Nanobody design against a Dermacoccus recombinase family protein

The nanobody covers a surface of hydrophobic strands, acidic loops and neighboring helices on a recombinase family protein from Dermacoccus, of which the sequence here may be one domain. All structures and binding outcomes below are computed predictions, and none comes from an experiment.

Target sequence: MARPQVTTYGYARVSTDKQRASLDTQREALVSRGIEARHVYADVCSGAKKSRPEFDALVRAVDDGDVIVCSKIDRLGRTMFETMETVLDLAQRGVVVETDDMGVLDPHSAAGEAQINLMLAFAQFERRRLIERTNEGVARARAQGKKLGRPTKVTPSLRSAMIAAHESGMSISEIARLHGMSRDTVRRALSGSRPTP

Starting nanobody: QVQLVESGGGSVQPGESLRLSCQASGRAISDFAVAWYRQAPGKQRELVARIYNPRTIQYGDSAWGRFTISRDNTRNTVYLQMTSLNVEDTAVYYCNGATSGFFGFVEAQDYWGRGTQVTVSS

The two are predicted to dock like this:
């Protein structure tokens, strides 16, 4: 059964430092593809920040069968991992995503299903690499603390690394082992106790 | 060698119907999001219709309610059924096919046909 006309949306994004004129170019390219100007959402923001009010509005507006078009896939997130998570979330909701560099990700096609499965594999790989890099950074900080005779106190940097590792699926026991700390120390760091007043 | 070839254009009178075909070779038509664009002399190219899959179809303002896009995988062809044609529909109609890429491992590609002329006149 065919639904009524789906809505195709455009998304454009630039950093403040880089591409104000590029935003106009992105908008024009989207409109030339048949997207109504009122359905083009745009943010001017650093890719490092999560302040994307127009993108958040777009994600709330889309429904099953709708389309999101942007010029590059990296407009949808600040890291490859965040981008893949965003695209996977949209795909699970039945939304088609199209970019010039990635092409068409259509969750209702066999090719789209294969692409989703490949993205899931890459997201899992990237999560594992993030955990490994976080552990390496914590190991260096701990070694520096031991060399200076410093107590094994959880610094703000170390706490952030522990939180990231836990959010990526690492157990409290595993975090404790990797950081050379007690489970109680890790548990306290994860419970919201702040290192500053 | 991937090609998209349009056919079915011609001259008709106002109110008549016409069916355009876009046939792919070298790849399955289902690998593409297929669009019909049109360009009248002196005007910008505009979207007529785009099909991603049977559930996700976009129509341009000029086509809404009068034109139907569909895909036949066994004939490797996308059709544009045009009804209630008027003189404003006179244009060259182009088929466009966009493929999927994958994060730098496979490049997305964009293909255009040569176009087929549709003329609506009394």
């Amino acid at each position: 059964m065919a639904r009524p006309q789906v809505t195709t949306y455009g998304y454009a994004r630039v950093s403040t430092d880089k591409q104000r004129a590029s935003l106009d170019t992105q908008r024009e390219a989207l409109v030339s593809r048949g997207i109504e100007a009122r359905h083009v959402y745009a943010d001017v923001c650093s890719g490092a920040k999560k302040s994307r009010p127009e993108f958040d509005a777009l994600v709330r507006a889309v429904d099953d069968g709708d389309v999101i078009v942007c010029s590059k896939i990296d407009r949808l997130g600040r890291t490859m991992f965040e981008t893949m998570e965003t695209v996977l979330d949209l795909a699970q909701r039945g939304v088609v995503v199209e970019t010039d560099d990635m092409g068409v990700l259509d969750p209702h096609s066999a090719a789209g299903e294969a692409q989703i499965n490949l993205m899931l594999a890459f997201a899992q790989f990237e999560r594992r690499r993030l955990i490994e890099r976080t552990n390496e950074g914590v190991a260096r900080a701990r070694a520096q603390g031991k060399k200076l005779g410093r107590p094994t106190k959880v610094t703000p940097s170390l706490r952030s690394a522990m939180i990231a590792a836990h959010e990526s699926g690492m157990s409290i026991s595993e975090i404790a082992r990797l950081h050379g700390m007690s489970r109680d120390t890790v548990r306290r760091a994860l419970s919201g106790s702040r290192p500053t007043p | 060698q991937v090609q998209l070839v349009e056919s079915g254009g011609g001259s008709v009178q106002p109110g008549e119907s016409l069916r355009l075909s876009c046939q792919a070779s070298g790849r399955a038509i289902s690998d593409f999001a297929v669009a019909w664009y049109r360009q009248a002399p002196g005007k910008q190219r505009e979207l007529v219709a785009r099909i991603y899959n049977p559930r996700t179809i976009q129509y341009g303002d000029s086509a809404w309610g009068r034109f139907t896009i569909s895909r036949d995988n066994t004939r490797n062809t996308v059709y544009l059924q045009m009804t209630s044609l008027n003189v404003e529909d006179t244009a060259v109609y182009y088929c466009n096919g966009a493929t999927s890429g994958f994060f730098g491992f496979v490049e997305a590609q964009d293909y255009w046909g040569r176009g087929t002329q549709v003329t609506v006149s009394s």

Numbering is sequential along each chain, with no antibody scheme applied. At the start, the binder's CDR2 loop lies across the target's Val67, Val96, Glu98 and Val104, while CDR3 follows the strand containing Val104 and extends to the helices. Each step mutates the current lead, the best binder so far, which is initially the starting nanobody.

Step 1. Asparagine goes in place of Ser100, a CDR3 residue that hydrogen bonds to the target's Gln115 and Val104 backbone. The variant is predicted to bind more tightly and becomes the current lead. Asn100 rests against Val104 without either hydrogen bond. The binder's Phe103 gains contact with the target's Thr83, while its Phe102 loses the target's Met119. The loop may settle differently, but these contacts do not clearly explain the gain.

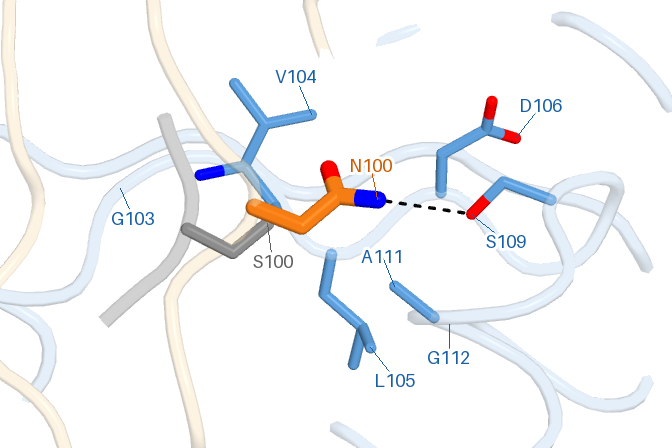
Asparagine (new side chain, orange) in place of Ser100 (old side chain, gray), with target residues in blue, including Val104, Leu105 and Asp106. The close-ups each come from a single predicted structure, whose polar contacts are dashed; the text follows the consensus of the predictions, so the two can differ.

Step 2. The mutation is lysine in place of Tyr52 in CDR2, whose ring lies against the target's Val67, Val96 and Val104 and whose hydroxyl bonds to Glu98. It is computed to be strongly unfavorable, and the lead stands. No reliable bound arrangement emerges. Lysine could in principle pair with Glu98, but it probably covers the valines poorly and brings charge onto a greasy patch.

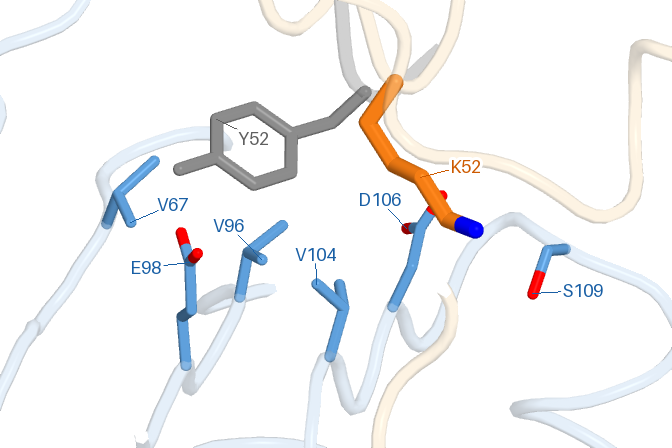
Lysine in place of Tyr52, overlaid on the earlier pose, with the target's Val67, Val96, Glu98 and Val104.

Step 3. Phenylalanine in place of the same Tyr52 comes with glutamate in place of Gln58, a CDR2 residue that touches the target's Thr8 and hydrogen bonds to its Gly34 backbone. Predicted binding is much weaker, so both are dropped. The binder's placement becomes uncertain. Phenylalanine lacks the hydroxyl that bonds to Glu98, and glutamate cannot donate a hydrogen bond as glutamine can, so either could be responsible.

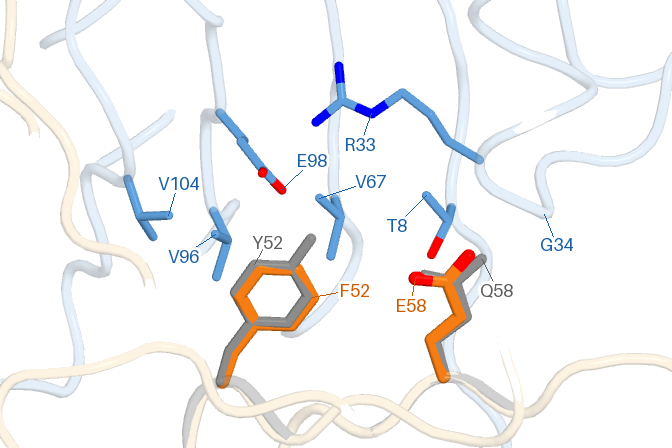
Phenylalanine in place of Tyr52 and glutamate in place of Gln58, overlaid on the earlier pose, with the target's Thr8, Gly34, Val96 and Glu98.

Step 4. Tyrosine is tried in place of Arg50, a CDR2 residue that only grazes the target's Arg33. The variant is predicted to bind far more weakly and is set aside. The model cannot place it with confidence. So slight an original contact explains little, though a rigid ring may be hard to accommodate here.

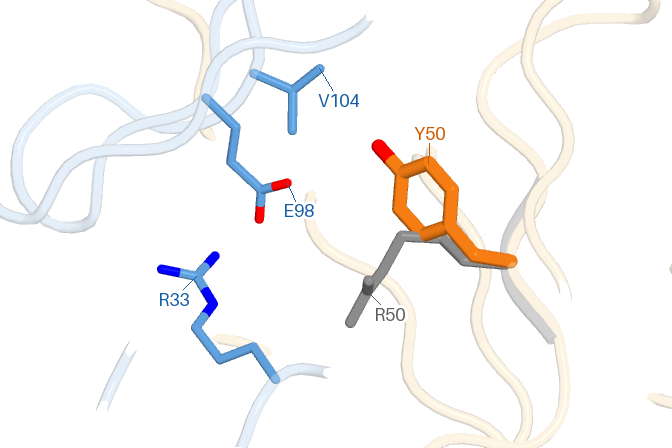
Tyrosine in place of Arg50, overlaid on the earlier pose, with the target's Arg33, Glu98 and Val104.

Step 5. This step puts proline in place of Tyr59 in CDR2 and arginine in place of Ala108 in CDR3. The tyrosine brushes the target's Arg3, and the alanine sits against its Met102. Predicted binding is essentially unchanged, and neither mutation is kept. Pro59 makes no lasting contact. Arg108 forms a salt bridge with the target's Glu98, bonds to its Thr99 backbone and touches its Gly103, but also approaches its Arg33. The binder's Gln58 switches its backbone partner from Gly34 to Arg33. Charge repulsion or the proline may offset the new bonds.

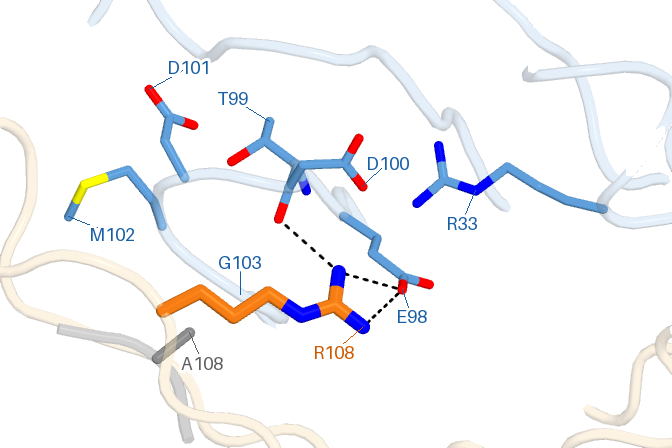
Arginine in place of Ala108, with the target's Arg33, Glu98, Thr99 and Gly103.

Step 6. Arginine goes in place of Thr99, which lightly touches the target's Gly103 and Val104 from CDR3. The mutation is computed to be highly unfavorable and is discarded. No dependable pose is found. The contacts offer no clear reason, although a long, charged side chain might disturb the shape of the loop.

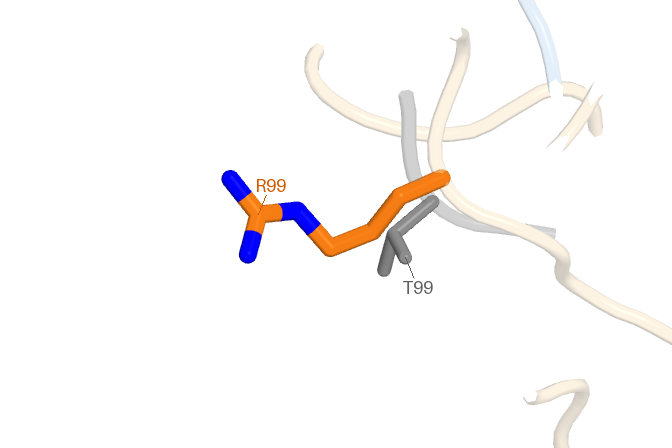
Arginine in place of Thr99, overlaid on the earlier pose, with no target residue near enough to draw.

Step 7. Proline in place of Asn53 is paired with lysine in place of Asn100. From CDR2, Asn53 hydrogen bonds to the target's Asp106 and touches its His108, while Asn100 lies against its Val104. Together they are predicted to weaken binding greatly, and the lead is retained. The complex is too uncertain to yield contacts. Proline cannot supply the bond to Asp106 and lysine may be too long for its site, but their effects cannot be separated.

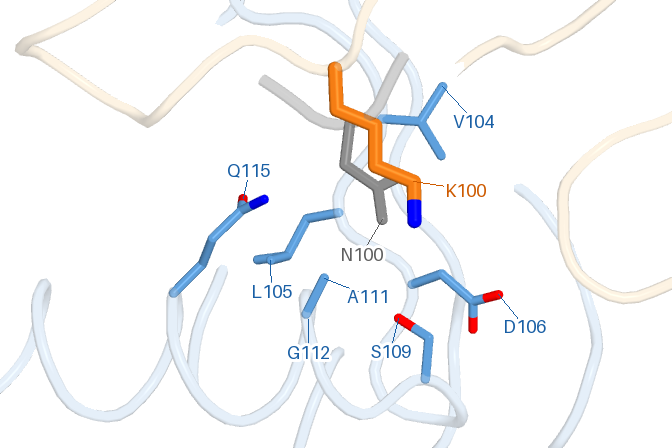
Lysine in place of Asn100, with the target's Val104, Asp106, Ser109 and Gln115.

Step 8. The mutations are lysine in place of Ala33, in CDR1 at the edge of the target's Val104, and asparagine in place of Arg55, in CDR2. That arginine makes a salt bridge with the target's Asp64 and a hydrogen bond to its His108. The pair is computed to be very unfavorable and goes no further. The variant has no well-defined position on the target. Losing the salt bridge, crowding Val104 with a lysine, or both could account for this.

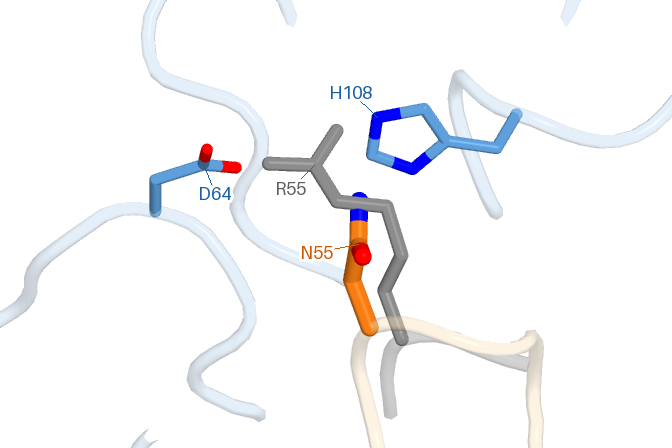
Asparagine in place of Arg55, with the target's Asp64 and His108.

Step 9. Aspartate goes in place of Asn53, the partner of the target's Asp106, and tyrosine in place of Asn100, beside its Val104. This variant is predicted to bind much more weakly, leaving the lead as it is. Its docking is unresolved. Aspartate would set a negative charge against Asp106, and tyrosine would add considerable bulk to CDR3, so each is a plausible cause.

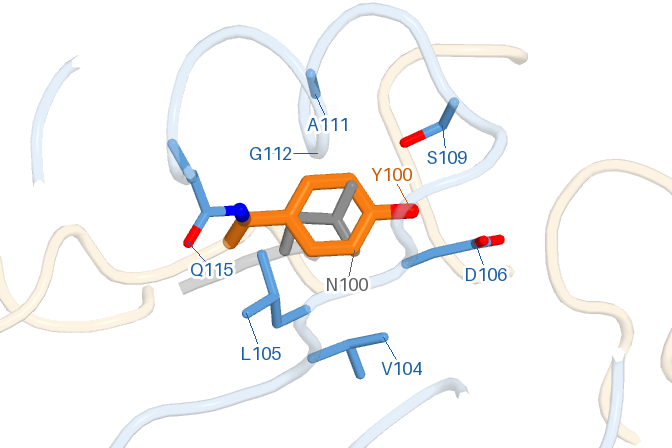
Tyrosine in place of Asn100, with the target's Val104, Leu105, Asp106 and Gln115.

Step 10. Arginine alone goes in place of Asn100, the residue resting on the target's Val104. The computed effect is severely unfavorable, and asparagine stays. No trustworthy complex results. This time the loss belongs to position 100. Along with the lysine and tyrosine variants, it suggests a site with room for serine or asparagine but little more.

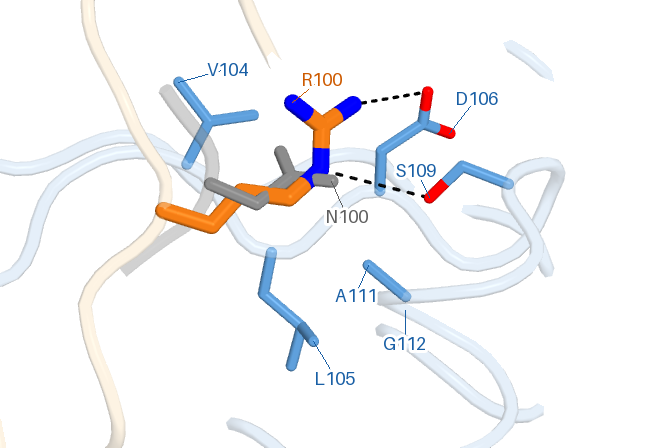
Arginine in place of Asn100, with the target's Val104, Asp106, Ser109 and Gly112.

Step 11. Arginine in place of Tyr52 is combined with aspartate in place of Gly101. The tyrosine covers the target's valine patch and bonds to its Glu98, and the CDR3 glycine makes a backbone-to-backbone hydrogen bond with its Val104. The binder is predicted to hold far more weakly, so neither is adopted. Its pose cannot be settled. Arginine may suit the valines no better than lysine, and a side chain at 101 could hinder the close approach of the backbones.

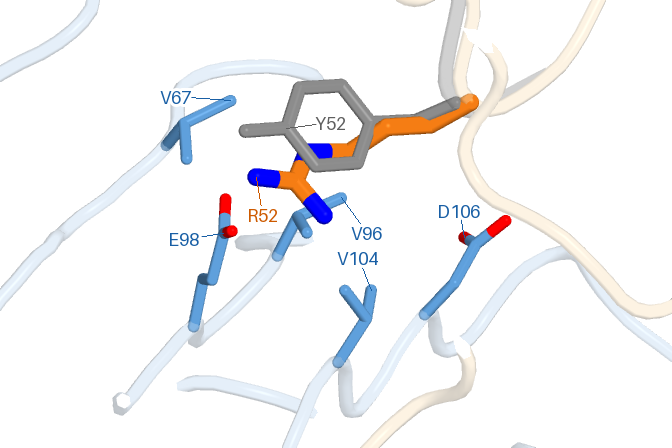
Arginine in place of Tyr52, overlaid on the earlier pose, with the target's Val67, Val96, Glu98 and Val104.

Step 12. CDR3 receives arginine in place of Ala98 and serine in place of Thr99. Both old residues skim the target's Val104, and the threonine also skims its Gly103. The result is predicted to bind more tightly, and the current lead takes both mutations. Arg98 forms salt bridges with the target's Glu98 and Asp100 and lies against its Gly103 and Val104, though it also nears its Arg33. Ser99 keeps the same light contacts. The charge pairing is the likeliest explanation, but neither mutation is tested alone.

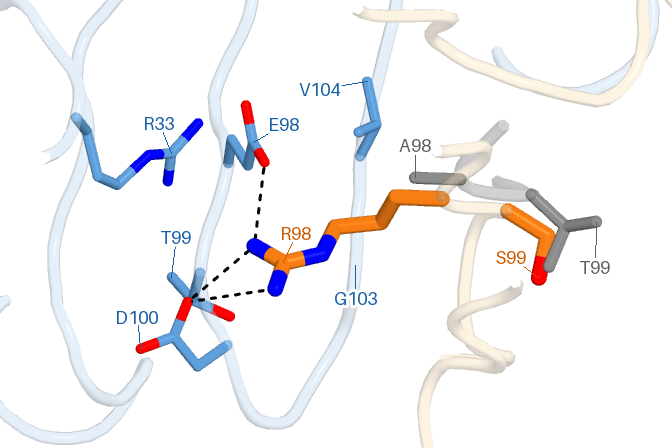
Arginine in place of Ala98 and serine in place of Thr99, with the target's Arg33, Glu98, Asp100 and Val104.

Step 13. Glutamate goes in place of the newly salt-bridged Arg98, and tyrosine in place of Ala108, which touches the target's Met102 and shares a backbone hydrogen bond with its Asp101. The combination is computed to be strongly unfavorable and is rejected. No convincing bound structure appears. Glutamate would face the target's Glu98 and Asp100 with a matching charge, which probably repels, and the tyrosine may also contribute.

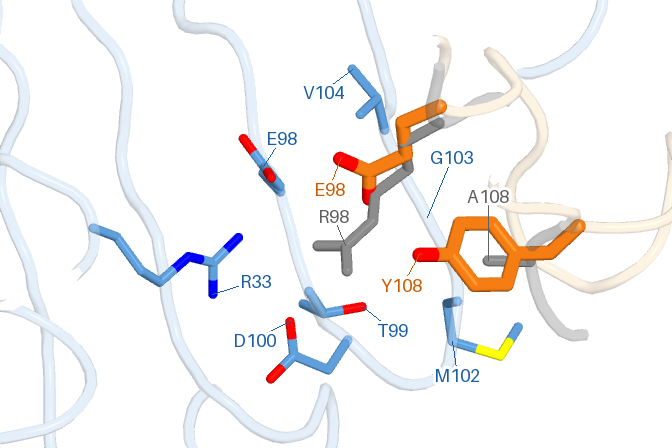
Glutamate in place of Arg98 and tyrosine in place of Ala108, with the target's Glu98, Asp100 and Met102.

Step 14. Glutamate is tried in place of Pro54, a CDR2 residue with no persistent target contact. Binding is predicted to stay about level, and proline remains. Glu54 is similarly unengaged. The binder's Tyr59 gains contact with the target's Arg3, and its Phe103 backbone bonds to the target's Gln115, without evident benefit. The position probably tolerates the change because it has no partner.

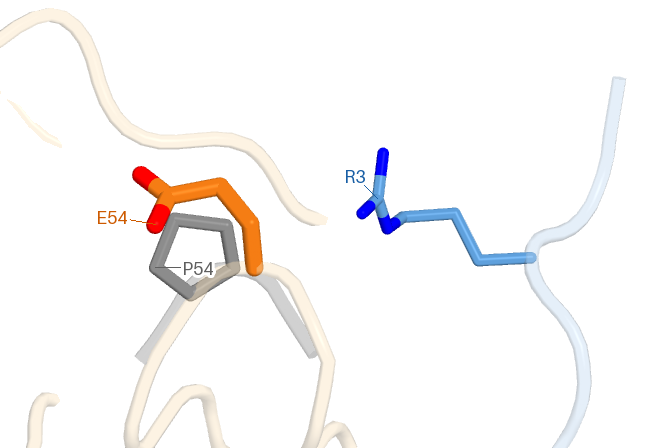
Glutamate in place of Pro54, with the target's Arg3.

Step 15. Serine in place of Ala33, which just reaches the target's Val104, accompanies valine in place of Phe103, a CDR3 residue nestled against the target's Met84 and Met119. Much weaker binding is predicted, and the lead is unchanged. Ser33 lies against Val104, and the binder's Arg50 is no longer close to the target's Arg33. Val103 makes only glancing contact with the target's Met102, Leu105, Gln115 and Met119. Valine is probably too short to fill this hydrophobic site, although the serine cannot be excluded as a cause.

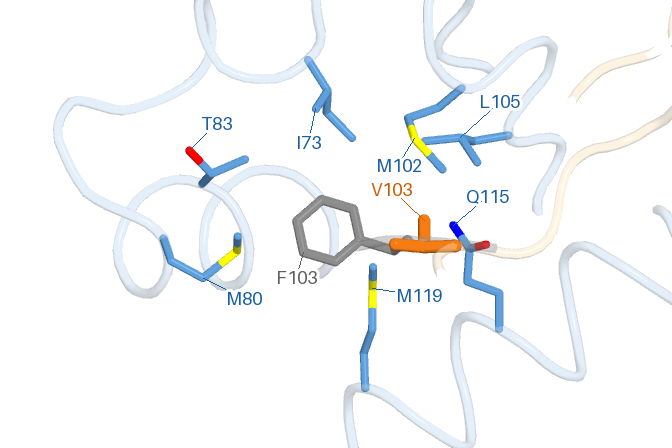
Valine in place of Phe103, with the target's Ile73, Met102, Leu105, Gln115 and Met119.

Step 16. Leucine goes in place of Phe32, a CDR1 residue that makes no consistent contact with the target. The variant is predicted to bind more weakly and is not kept. Leu32 also stays off the target, but the binder's Tyr52 loses its close fit against the target's Glu98. The effect seems indirect, and the phenylalanine may help support the binding loops.

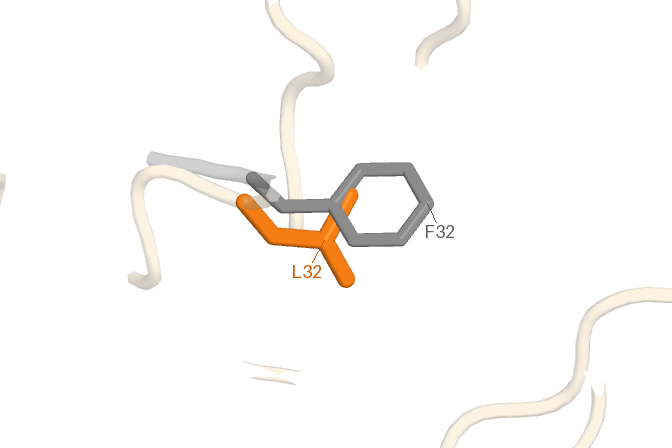
Leucine in place of Phe32, with no target residue near enough to draw.

Step 17. Asparagine in place of Arg50 comes with proline in place of Glu107. The arginine sits near the target's like-charged Arg33, and the CDR3 glutamate grazes its Asp101. The pair is computed to be favorable and joins the current lead. Neither new residue holds a contact with the target. The framework's Trp64 now touches the target's Arg3, while the binder's Arg98 loses its salt bridge to Asp100 and some packing against Glu98 and Gly103. Relief of charge repulsion may explain the gain, with asparagine avoiding the bulk of the tyrosine in step 4. Proline may also stiffen CDR3, so the credit cannot be assigned.

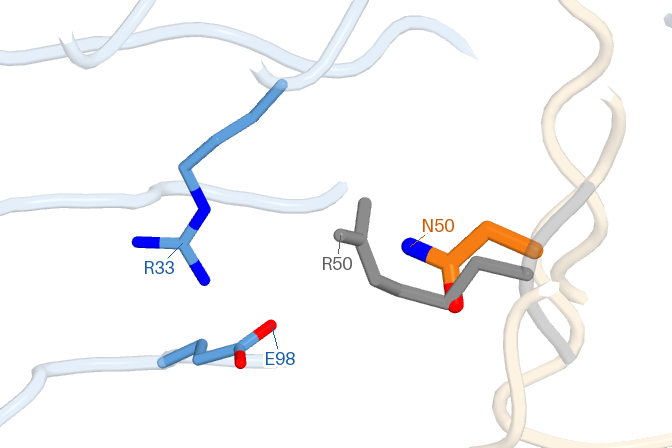
Asparagine in place of Arg50, with the target's Arg33 and Glu98.

Step 18. Phenylalanine goes in place of Arg55 and serine in place of Arg98. These arginines form salt bridges with the target's Asp64 and Glu98, respectively, and Arg98 also lies near its Arg33. The variant is predicted to bind far more weakly, and both arginines stay. No secure pose is obtained. Neither replacement can pair its charge with an acid, which probably matters, though the share of each is unknown.

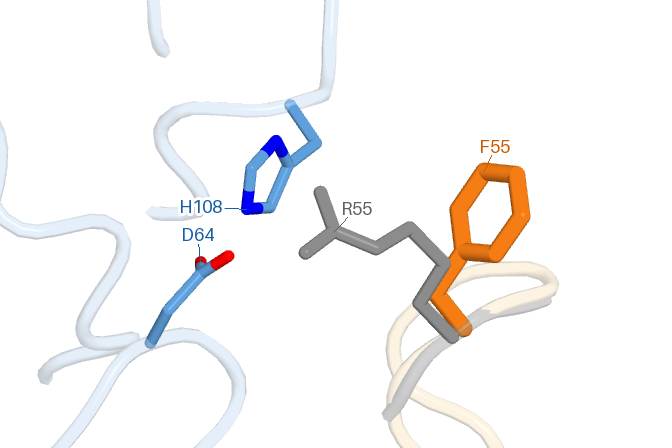
Phenylalanine in place of Arg55, overlaid on the earlier pose, with the target's Asp64 and His108.

The best design overall is the lead from step 17, carrying Asn50, Arg98, Ser99, Asn100 and Pro107. It is predicted to bind much more tightly than the starting nanobody, and its interface is modelled with confidence.

Final nanobody: QVQLVESGGGSVQPGESLRLSCQASGRAISDFAVAWYRQAPGKQRELVANIYNPRTIQYGDSAWGRFTISRDNTRNTVYLQMTSLNVEDTAVYYCNGRSNGFFGFVPAQDYWGRGTQVTVSS

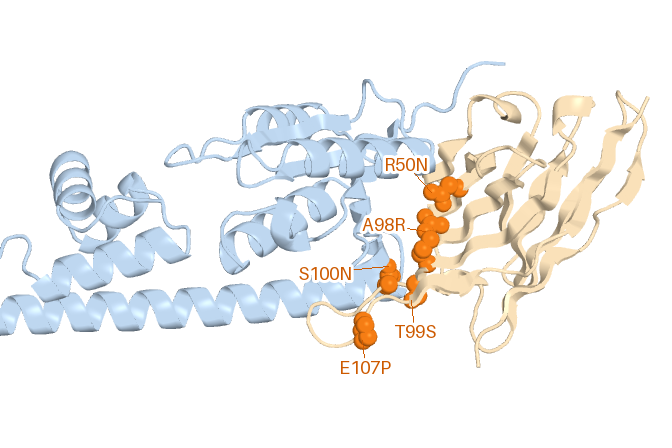
The whole final complex, with the target in pale blue, the binder in pale orange and side chains that differ from the start as orange spheres.

The predictions favor a binder with tyrosine at 52, covering the target's Val67, Val96 and Val104 while bonding to its Glu98, and a large hydrophobic residue at 103, reaching the target's Ile73, Met80, Met84 and Met119. The binder's Phe102 adds contact with the target's Leu118. Compact residues are preferred at binder positions 99 to 101, where the backbone pairs with the target's Met102 and Val104.

Around this core, the favored binder has arginines at 55 and 98 facing the target's Asp64 and Glu98, and neutral amides at 53 and 58 bonding to its Asp106 and Gly34 backbone. A small neutral residue at 50 and proline at 107 are favored together. Most of these polar preferences rest on paired mutations and are therefore tentative. The predictions argue against lysine at 52, a ring at 50, long or bulky side chains at 99 and 100, shrinking Phe103, and acids facing the target's acids. They also favor keeping the binder's Phe32, even though it lies off the interface.